# A two-helix minibinder against a clostridial Mov34/MPN/PAD-1 family protein

The binder covers a mostly helical patch of its target, a Mov34/MPN/PAD-1 family protein from Clostridium. At the center sits an exposed tryptophan, with smaller greasy side chains beside it and a rim of arginines and lysines around them. Such a surface invites a binder that is nonpolar in the middle and acidic or polar at the edges. No laboratory measurements stand behind this review: structures and binding effects alike are computed predictions.

Target sequence (possibly one domain of the full protein): MKDVVYVDLKYRIDDINFIINKDVIIKLNEYKQKYYSDPESGGLLLGRTDIHGNTKIIDITVPLEGDIQSRFRFLRKSNKHKDILAEAKKRCLYFKGNWHTHPINIPNPSWVDIMSWRKTLKNCKPGESRYAFFIIIGIAEIRVWSGDINTKEIKEAKLI

Starting design, 64 residues: QLDDDLLEMMREMLEVGKSEAREYKRNGKTREFEEQVYEVFEDNGFEVTDEVKELLKEYMEQLD

A model of the two together, with the target as the first chain:
Amino acid sequence: MKDVVYVDLKYRIDDINFIINKDVIIKLNEYKQKYYSDPESGGLLLGRTDIHGNTKIIDITVPLEGDIQSRFRFLRKSNKHKDILAEAKKRCLYFKGNWHTHPINIPNPSWVDIMSWRKTLKNCKPGESRYAFFIIIGIAEIRVWSGDINTKEIKEAKLI
Amino acid sequence: QLDDDLLEMMREMLEVGKSEAREYKRNGKTREFEEQVYEVFEDNGFEVTDEVKELLKEYMEQLD
């Protein structure tokens, strides 16, 4: 009899690793957009980066009252997100990027997603972190992109 | 007359969305793509003027 083992998902971007904690994967899957009629969900990624530049996502925010959700877009409009980030900081968890869902087995970012990610990178302060990360939750796969806060280059991470 | 920041933003949006613009046009849905551009423009703090709309219309007409 084999035990079922839930493990972190690991992705590689150049010389660094990006790791999604198994508890976060379980939580993200609860928001999976299984049908086209389901609203798109999204939130923030919370985690830590070590001295080698490796990032681990330990928690996420989820849709809040006041956020805009539709089949095609999720906009984070609630004023509660700032409070959540402040509470996360007390737990030594920091903003690392964002996530959202697509009702597609293997999700690709839309051009609107790319523009939104570029805006996120422009709003990040240089010198505090090198990267922000963007997760799209598809029906069959979870895909990850990194954005370099200095160069604004967006590159897909490889699942390892 | 459009300022330089607005023109640079428009250039970026059209470059990023070029493949999708072609797909929408091929499917007879040019106006739906144009509406997405307007939303992105507004989300970034730019006003969607008649001049902006005419530039986008010309771009979509020339797109192959």
């Amino acid at each position: 009899m084999k035990d079922v083992v839930y493990v972190d998902l690991k992705y590689r971007i150049d010389d660094i690793n990006f790791i999604i904690n198994k508890d976060v994967i379980i939580k993200l899957n609860e928001y999976k957009q299984k049908y086209y009629s389901d609203p798109e969900s999204g939130g923030l990624l919370l985690g830590r980066t070590d001295i080698h530049g490796n990032t681990k996502i330990i928690d996420i925010t989820v849709p809040l009252e006041g956020d805009i959700q539709s089949r095609f877009r999720f906009l984070r409009k609630s004023n509660k997100h700032k409070d959540i980030l402040a509470e996360a900081k007390k737990r030594c968890l920091y903003f690392k990027g964002n996530w959202h869902t697509h009702p597609i087995n293997i999700p690709n970012p839309s051009w609107v997603d790319i523009m939104s990610w570029r805006k996120t990178l422009k709003n990040c302060k240089p010198g505090e972190s090198r990267y922000a990360f963007f997760i799209i939750i598809g029906i069959a796969e979870i895909r990850v992109w990194s954005g370099d806060i200095n160069t604004k280059e967006i590159k897909e991470a490889k699942l390892i | 007359q459009l300022d330089d920041d607005l023109l640079e933003m428009m250039r970026e949006m059209l470059e990023v969305g070029k493949s999708e613009a072609r797909e929408y046009k091929r499917n007879g849905k040019t106006r739906e793509f144009e509406e997405q551009v307007y939303e992105v423009f507004e989300d970034n703090g730019f006003e969607v003027t008649d001049e902006v709309k005419e530039l986008l219309k010309e771009y979509m007409e020339q797109l192959d």

On the target, the patch consists of W111, V112, I114, M115, R118, K119 and K122 in helices, S110 in a loop and R73 in a strand. Two binder helices lie against it. From helix 1, M9, E12, M13, V16 and E20 reach the target; from helix 2, F33, Q36, V37, E39, V40 and D43 do. W111 is the hub, touched by M13, V16, E20, F33, Q36, V37 and V40. Around it, E12 forms salt bridges with R118 and K122, while E39 and D43 form salt bridges with R73.

## G17E/E39D/N44I

This mutant changes G17 on helix 1 and E39 and N44 on helix 2, and is predicted to diminish binding severely. In the starting design, G17 only grazes the target's W111, E39 forms a salt bridge with R73, and N44 lies at the margin of K119. The model cannot place the mutant reliably, so its new contacts are unknown. One possible reason is that E17 puts a larger, charged side chain where glycine left room beside W111. The three mutations are not separated, and the starting design remains the best design so far.

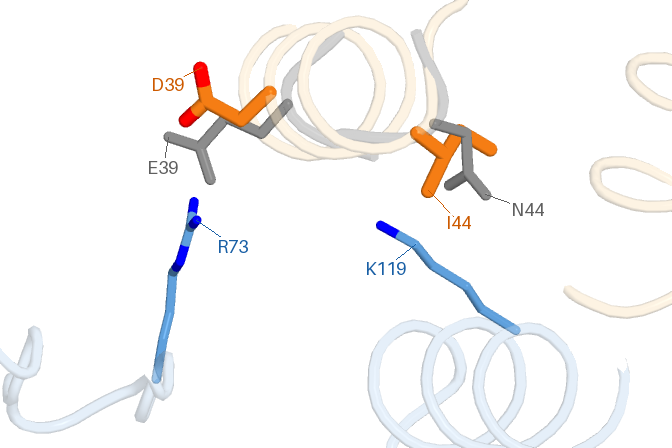
N44I and E39D laid onto the earlier design's pose near the target's R73 and K119, with old side chains gray, new ones orange and target residues blue. Throughout, dashed lines are the polar contacts of just the one model drawn; only those that persist from model to model count as bonds in the text.

## V16L/D43E

Here V16 on helix 1 becomes leucine and D43 on helix 2 becomes glutamate. The pair is predicted to destabilize the complex strongly. V16 packs against the target's W111, I114 and M115; D43 forms a salt bridge with R73, and its backbone hydrogen-bonds to K119. Both mutations preserve chemical character but lengthen the side chain, so a close fit at one or both positions may be what suffers. With no dependable pose for the mutant, that stays an inference, and neither mutation is kept.

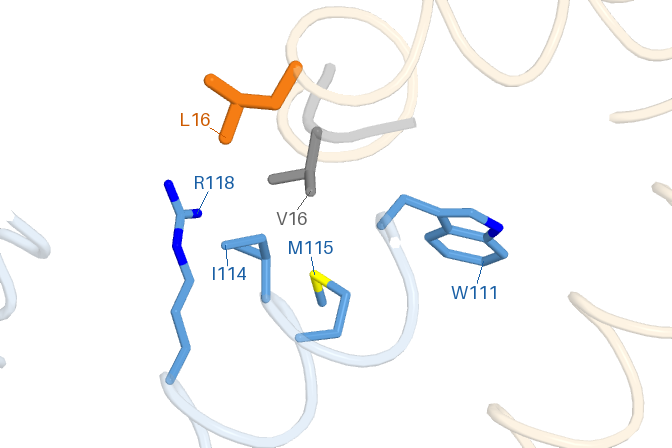
V16L laid onto the earlier design's pose, with the target's W111, I114, M115 and R118.

## E20D/V37L

One mutation on each helix, E20D and V37L, gives a mutant predicted to diminish binding by a wide margin. In the best design so far, the E20 side chain hydrogen-bonds to the backbone of the target's W111 and packs against S110 and W111. V37 rests on W111 from the other helix. Aspartate keeps the negative charge of E20 but is shorter, so it may no longer reach as well. V37L could also contribute, and the mutant's contacts cannot be read with confidence. Both positions revert.

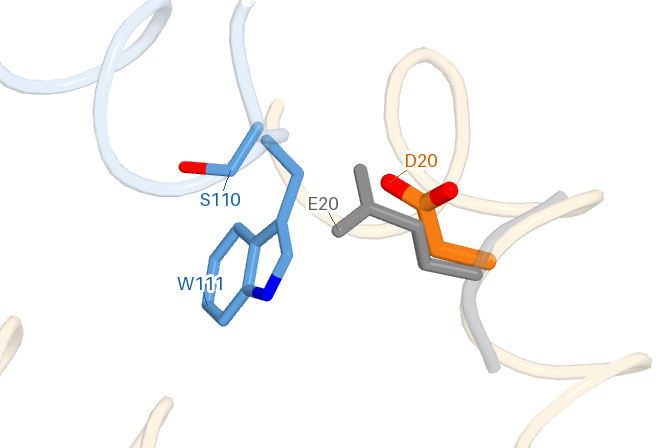
E20D laid onto the earlier design's pose, with the target's S110 and W111.

## E12L/F33I

This mutant replaces the acidic E12 on helix 1 and the aromatic F33 on helix 2, and is predicted to destabilize the complex heavily. E12 packs on the target's M115 and R118 and forms salt bridges with R118 and K122; F33 packs on W111. Leucine cannot pair with those basic residues, and isoleucine has no aromatic ring to set against the tryptophan. Either loss may matter, but the prediction does not apportion the blame. The best design so far is unchanged.

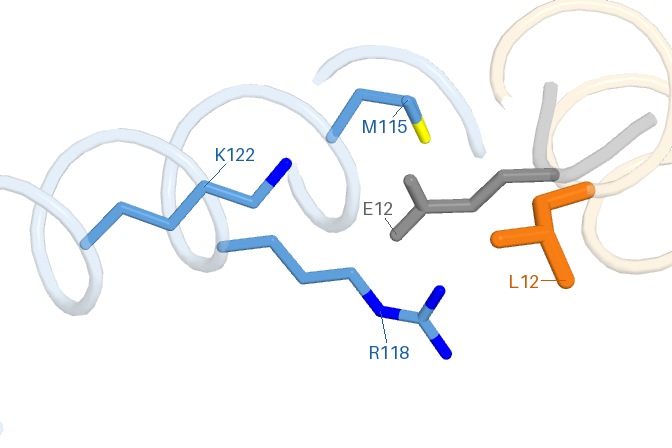
E12L laid onto the earlier design's pose, with the target's M115, R118 and K122.

## F33N/V37Q/E39S

All three mutations fall on helix 2, and together they are predicted to diminish binding drastically. F33 and V37 both pack on the target's W111, while E39 forms a salt bridge with R73. The mutant puts polar side chains at both nonpolar positions and removes the charge at the third. Weaker nonpolar cover over W111 is a likely contributor, although no mutation is tested alone and the model offers no trustworthy pose. None is carried forward.

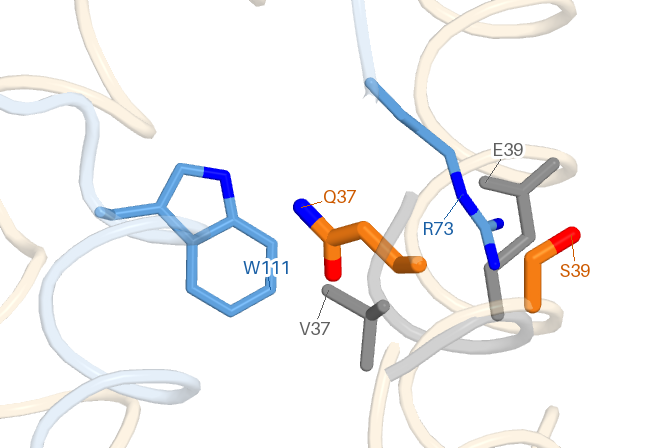
V37Q and E39S laid onto the earlier design's pose, with the target's R73 and W111.

## D3S/D4Q

D3, in the loop at the start of the binder, becomes serine, and D4, at the beginning of helix 1, becomes glutamine. This mutant is predicted to boost binding, a plain gain. Neither residue has a lasting contact with the target before or after, so direct contacts do not explain the result. Both mutations remove a negative charge, but how that helps is unclear. S3 and Q4 are carried forward together in the new best design so far.

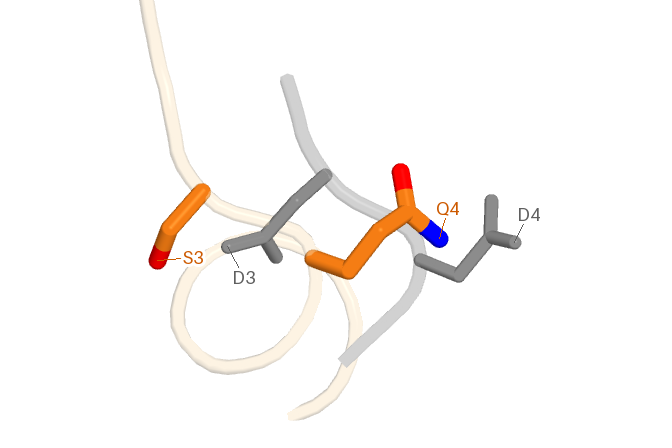
D3S and D4Q, with no target residue close enough to be drawn.

## E20D/V40S

E20D returns, now on the improved design and alongside V40S on helix 2. The mutant is predicted to destabilize the complex strongly. E20 still hydrogen-bonds to the backbone of the target's W111, and V40 packs on W111, V112 and M115. Serine is smaller and more polar than valine, a poor match for that nonpolar cluster. The shortened acid at position 20 may add to the damage; the two effects cannot be separated. Both mutations are dropped.

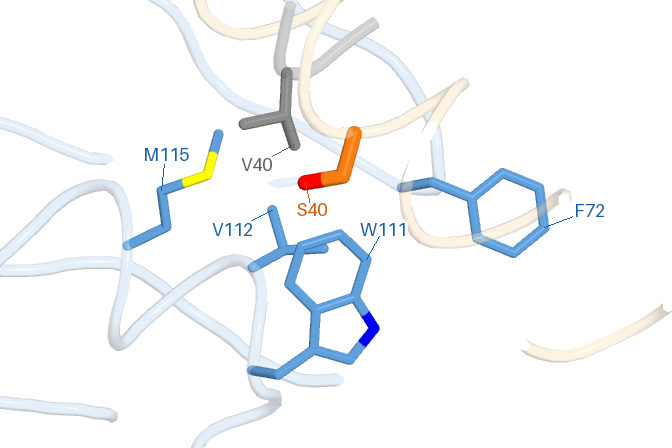
V40S, with the target's F72, W111, V112 and M115.

## E20R/E39L

Two acidic residues are replaced, E20 on helix 1 and E39 on helix 2, and the mutant is predicted to diminish binding greatly. E20 packs on the target's S110 and W111 and hydrogen-bonds to the W111 backbone. E39, by contrast, has no steady target contact in the current best design, its earlier salt bridge with R73 being absent there. Reversing the charge at position 20 on a surface rich in basic residues is a plausible cause, though E39L is not cleared. The best design so far stands.

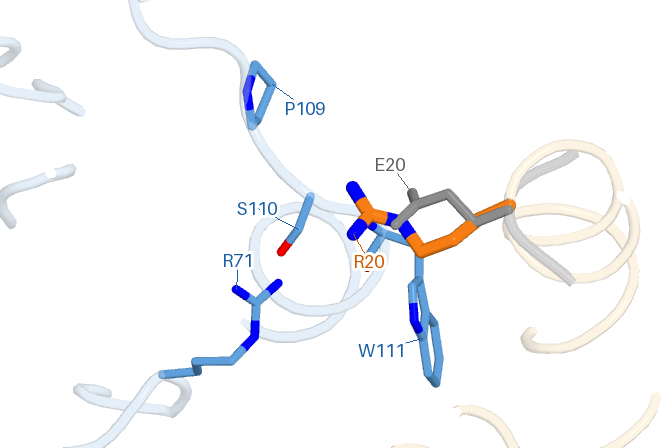
E20R laid onto the earlier design's pose, with the target's R71, P109, S110 and W111.

## G17Y/Q36Y/V40I

This mutant enlarges three side chains, one on helix 1 and two on helix 2. It is predicted to destabilize the complex severely. G17 just brushes the target's W111, Q36 hydrogen-bonds to W111 and packs on W111 and V112, and V40 packs on W111, V112 and M115. Added bulk at several points around the same tryptophan may be hard to accommodate. The modelled placement is too uncertain to show which change matters most, and all three are set aside.

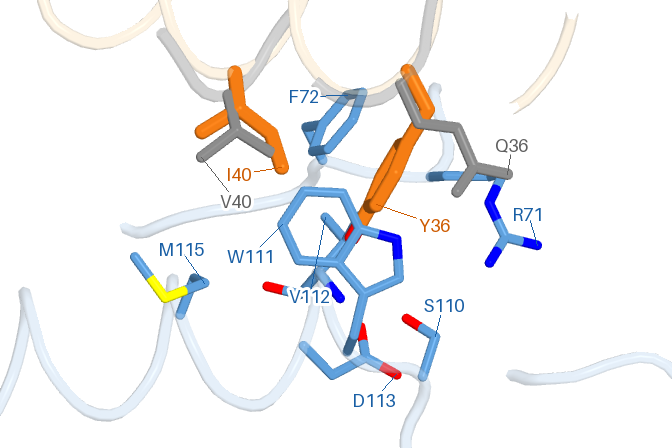
V40I and Q36Y laid onto the earlier design's pose, with target residues including W111, V112 and M115.

## E20A/F33M/E39Q

E20 on helix 1 and F33 and E39 on helix 2 all change, and the mutant is predicted to diminish binding very substantially. Before mutation, the E20 side chain hydrogen-bonds to the backbone of the target's W111, F33 packs on W111, and E39 makes no steady contact. Alanine lacks the polar group needed for that hydrogen bond, which may explain part of the loss. F33M also removes an aromatic ring, so the cause remains shared. The best design so far does not change.

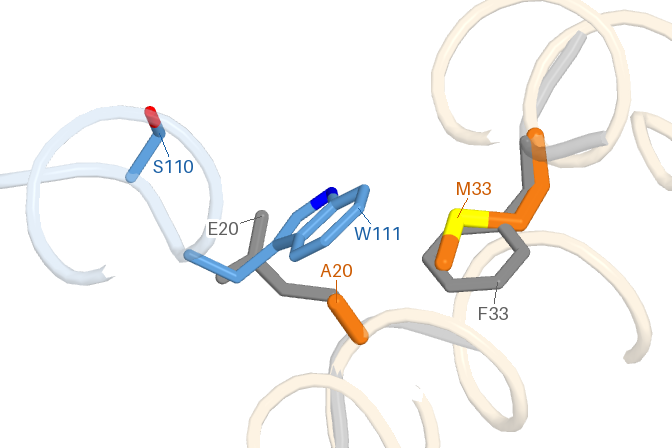
E20A and F33M laid onto the earlier design's pose, with the target's S110 and W111.

## F33Y/Q36Y/E39I

Three helix 2 mutations give a mutant predicted to destabilize the complex to a large degree. F33 packs on the target's W111; Q36 hydrogen-bonds to W111 and packs on W111 and V112; E39 has no steady contact. F33Y keeps the ring and adds a hydroxyl, while Q36Y trades a compact amide for a bulky aromatic. The second swap may disturb the contact with W111, but the mutations are not isolated and the pose is unreliable. None is retained.

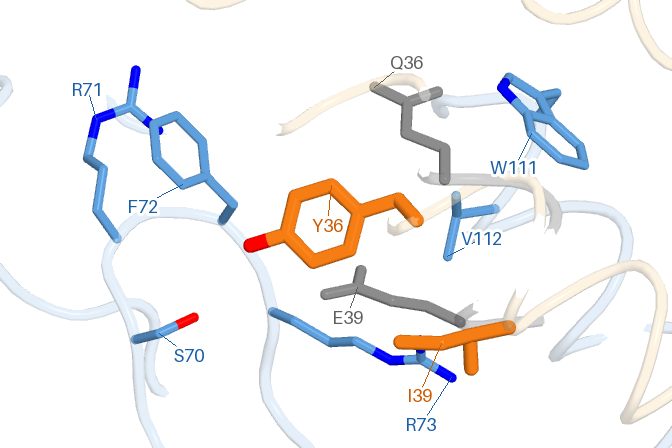
Q36Y and E39I, with target residues including R73, W111 and V112.

## F33V/Q36N

F33 and Q36, neighbors on the W111-facing side of helix 2, both become smaller. The mutant is predicted to diminish binding markedly, again a large loss. F33 supplies an aromatic face to the target's W111, and Q36 a hydrogen bond to W111 plus packing on W111 and V112. Valine has no ring, and asparagine keeps the amide on a shorter side chain. Reduced cover over W111 is a reasonable inference, without a verdict on either mutation alone. Both residues revert.

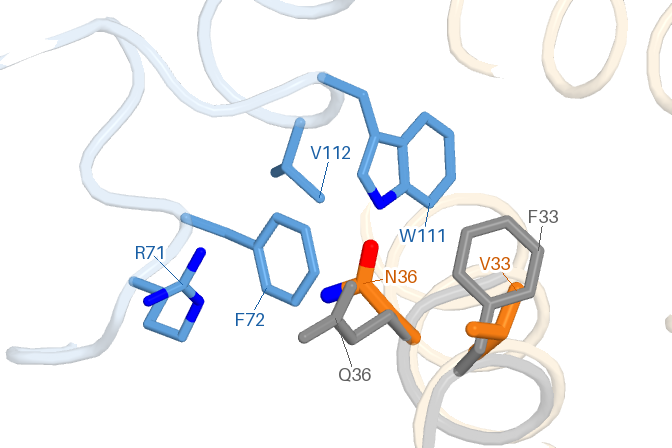
Q36N and F33V laid onto the earlier design's pose, with the target's R71, F72, W111 and V112.

## G17A/T30V/N44W

This mutant alters G17 on helix 1 and T30 and N44 on helix 2. It is predicted to boost binding, plainly though not enormously. A17 now packs on the target's W111, which G17 scarcely met. W44 packs on M115, R118 and K119, where N44 merely skirted K119. T30 and V30 both lack steady contact, and E12 gives up its packing on M115. The large nonpolar surface of tryptophan probably helps at position 44, but the gain belongs to the trio. All three mutations join the best design so far.

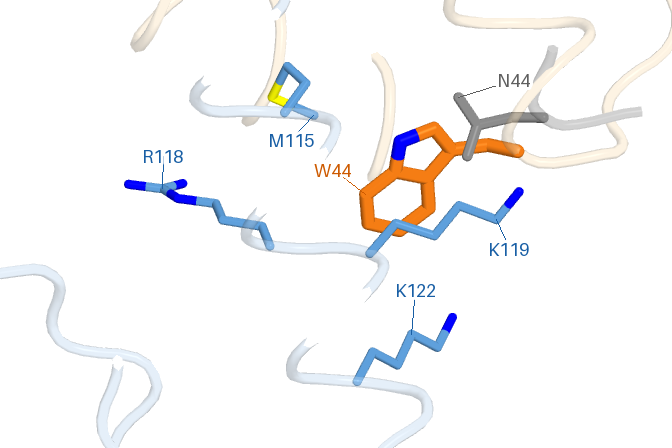
N44W, with the target's M115, R118, K119 and K122.

## A17I/E20D

On helix 1, the newly placed A17 becomes isoleucine and E20 becomes aspartate. The mutant is predicted to destabilize the complex strongly. A17 packs on the target's W111, beside E20 with its hydrogen bond to the W111 backbone and its packing on S110 and W111. Isoleucine is much bulkier than alanine and may crowd this spot; the shorter acid may also contribute. No confident contacts are available to decide between them, so A17 and E20 stay.

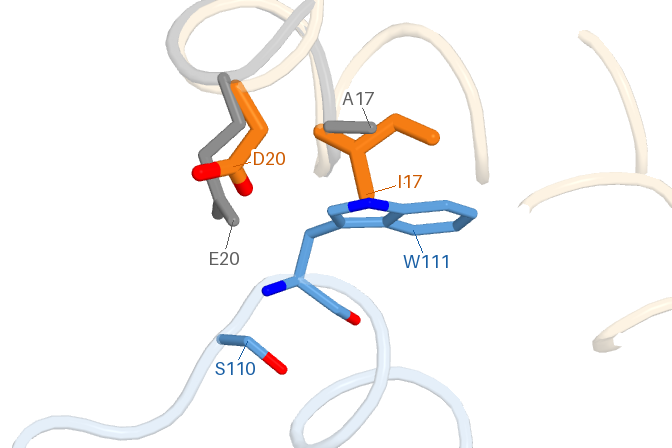
E20D and A17I laid onto the earlier design's pose, with the target's S110 and W111.

## V37A/F41L

Two helix 2 side chains are trimmed, and the mutant is predicted to boost binding by a clear step. A37 still packs on the target's W111, as V37 did, while neither F41 nor L41 has steady target contact. Elsewhere, M9 regains packing on M115 and W44 adds packing on K122. A smaller nonpolar residue at position 37 may let the surroundings settle better, but F41L could be equally responsible. Both mutations are carried forward.

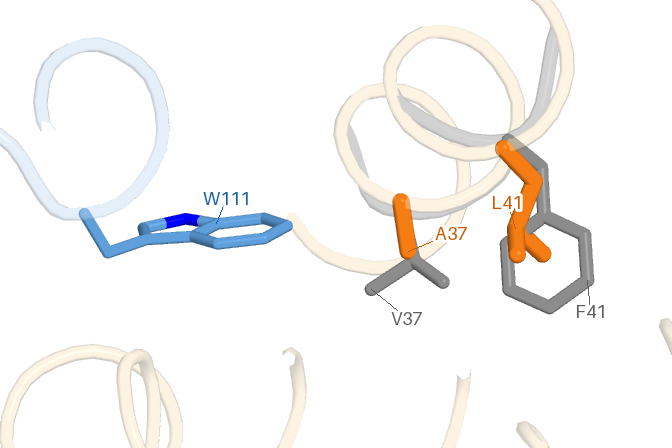
V37A and F41L, with the target's W111.

## Q1G/Y24M

Q1 in the opening loop becomes glycine, and Y24 on helix 1 becomes methionine. Predicted binding is essentially unchanged. None of the residues, old or new, has a steady contact with the target, which fits the flat result. It could still hide small opposing effects. The best design so far keeps Q1 and Y24.

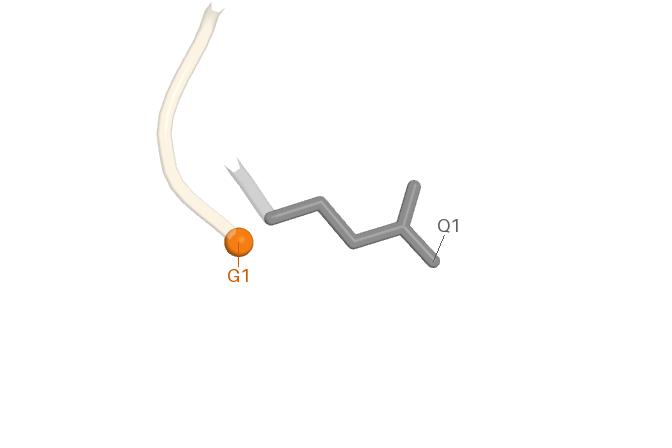
Q1G, with no target residue close enough to be drawn.

## The final design

The overall best is the mutant that adds V37A/F41L to D3S/D4Q and G17A/T30V/N44W. It is predicted to bind far better than the starting design, with a confidently modelled interface.

Final sequence: QLSQDLLEMMREMLEVAKSEAREYKRNGKVREFEEQAYEVLEDWGFEVTDEVKELLKEYMEQLD

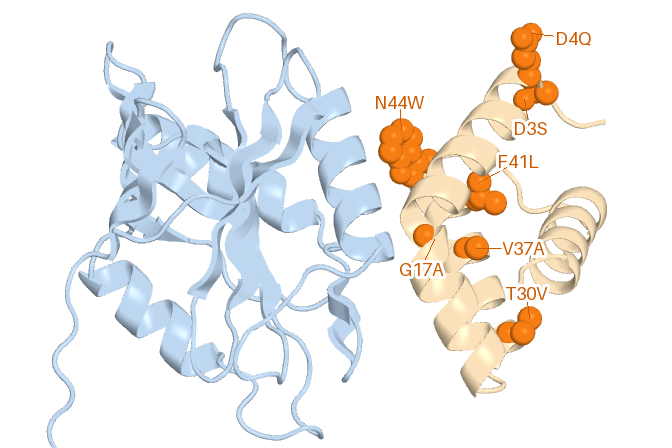
The whole final complex, with the target pale blue, the binder pale orange and the side chains that differ from the start shown as orange spheres.

## What this target wants from a binder

The predictions favor a nonpolar cradle around the target's W111. M13, V16, A17, F33, A37 and V40 form it, with M9 and W44 extending the cover onto M115. Small nonpolar residues suit positions 17 and 37: alanine appears in improved mutants at both, while larger or charged replacements at 17, and leucine or glutamine at 37, occur only in failures. Valine is favored at 16 and 40, and phenylalanine at 33, where even tyrosine fails in company. M9 and M13 are never varied, so their importance rests on contacts alone.

At the edges, the predictions favor retaining E20, whose side chain hydrogen-bonds to the W111 backbone, and Q36, which hydrogen-bonds to W111. E12 pairs with R118, and D43 with K119. At 44, a broad aromatic that packs along M115, R118, K119 and K122 looks promising, whereas isoleucine fails in a different combination. E39 is less clear: every replacement sits in a failed mutant, yet its salt bridge with R73 does not persist.

What to avoid, on this evidence, is shortening, neutralizing or reversing E20, putting polar residues over W111, and adding bulk at position 17. Because every mutant combines mutations, these are leanings rather than rules, and testing the changes singly would sharpen them.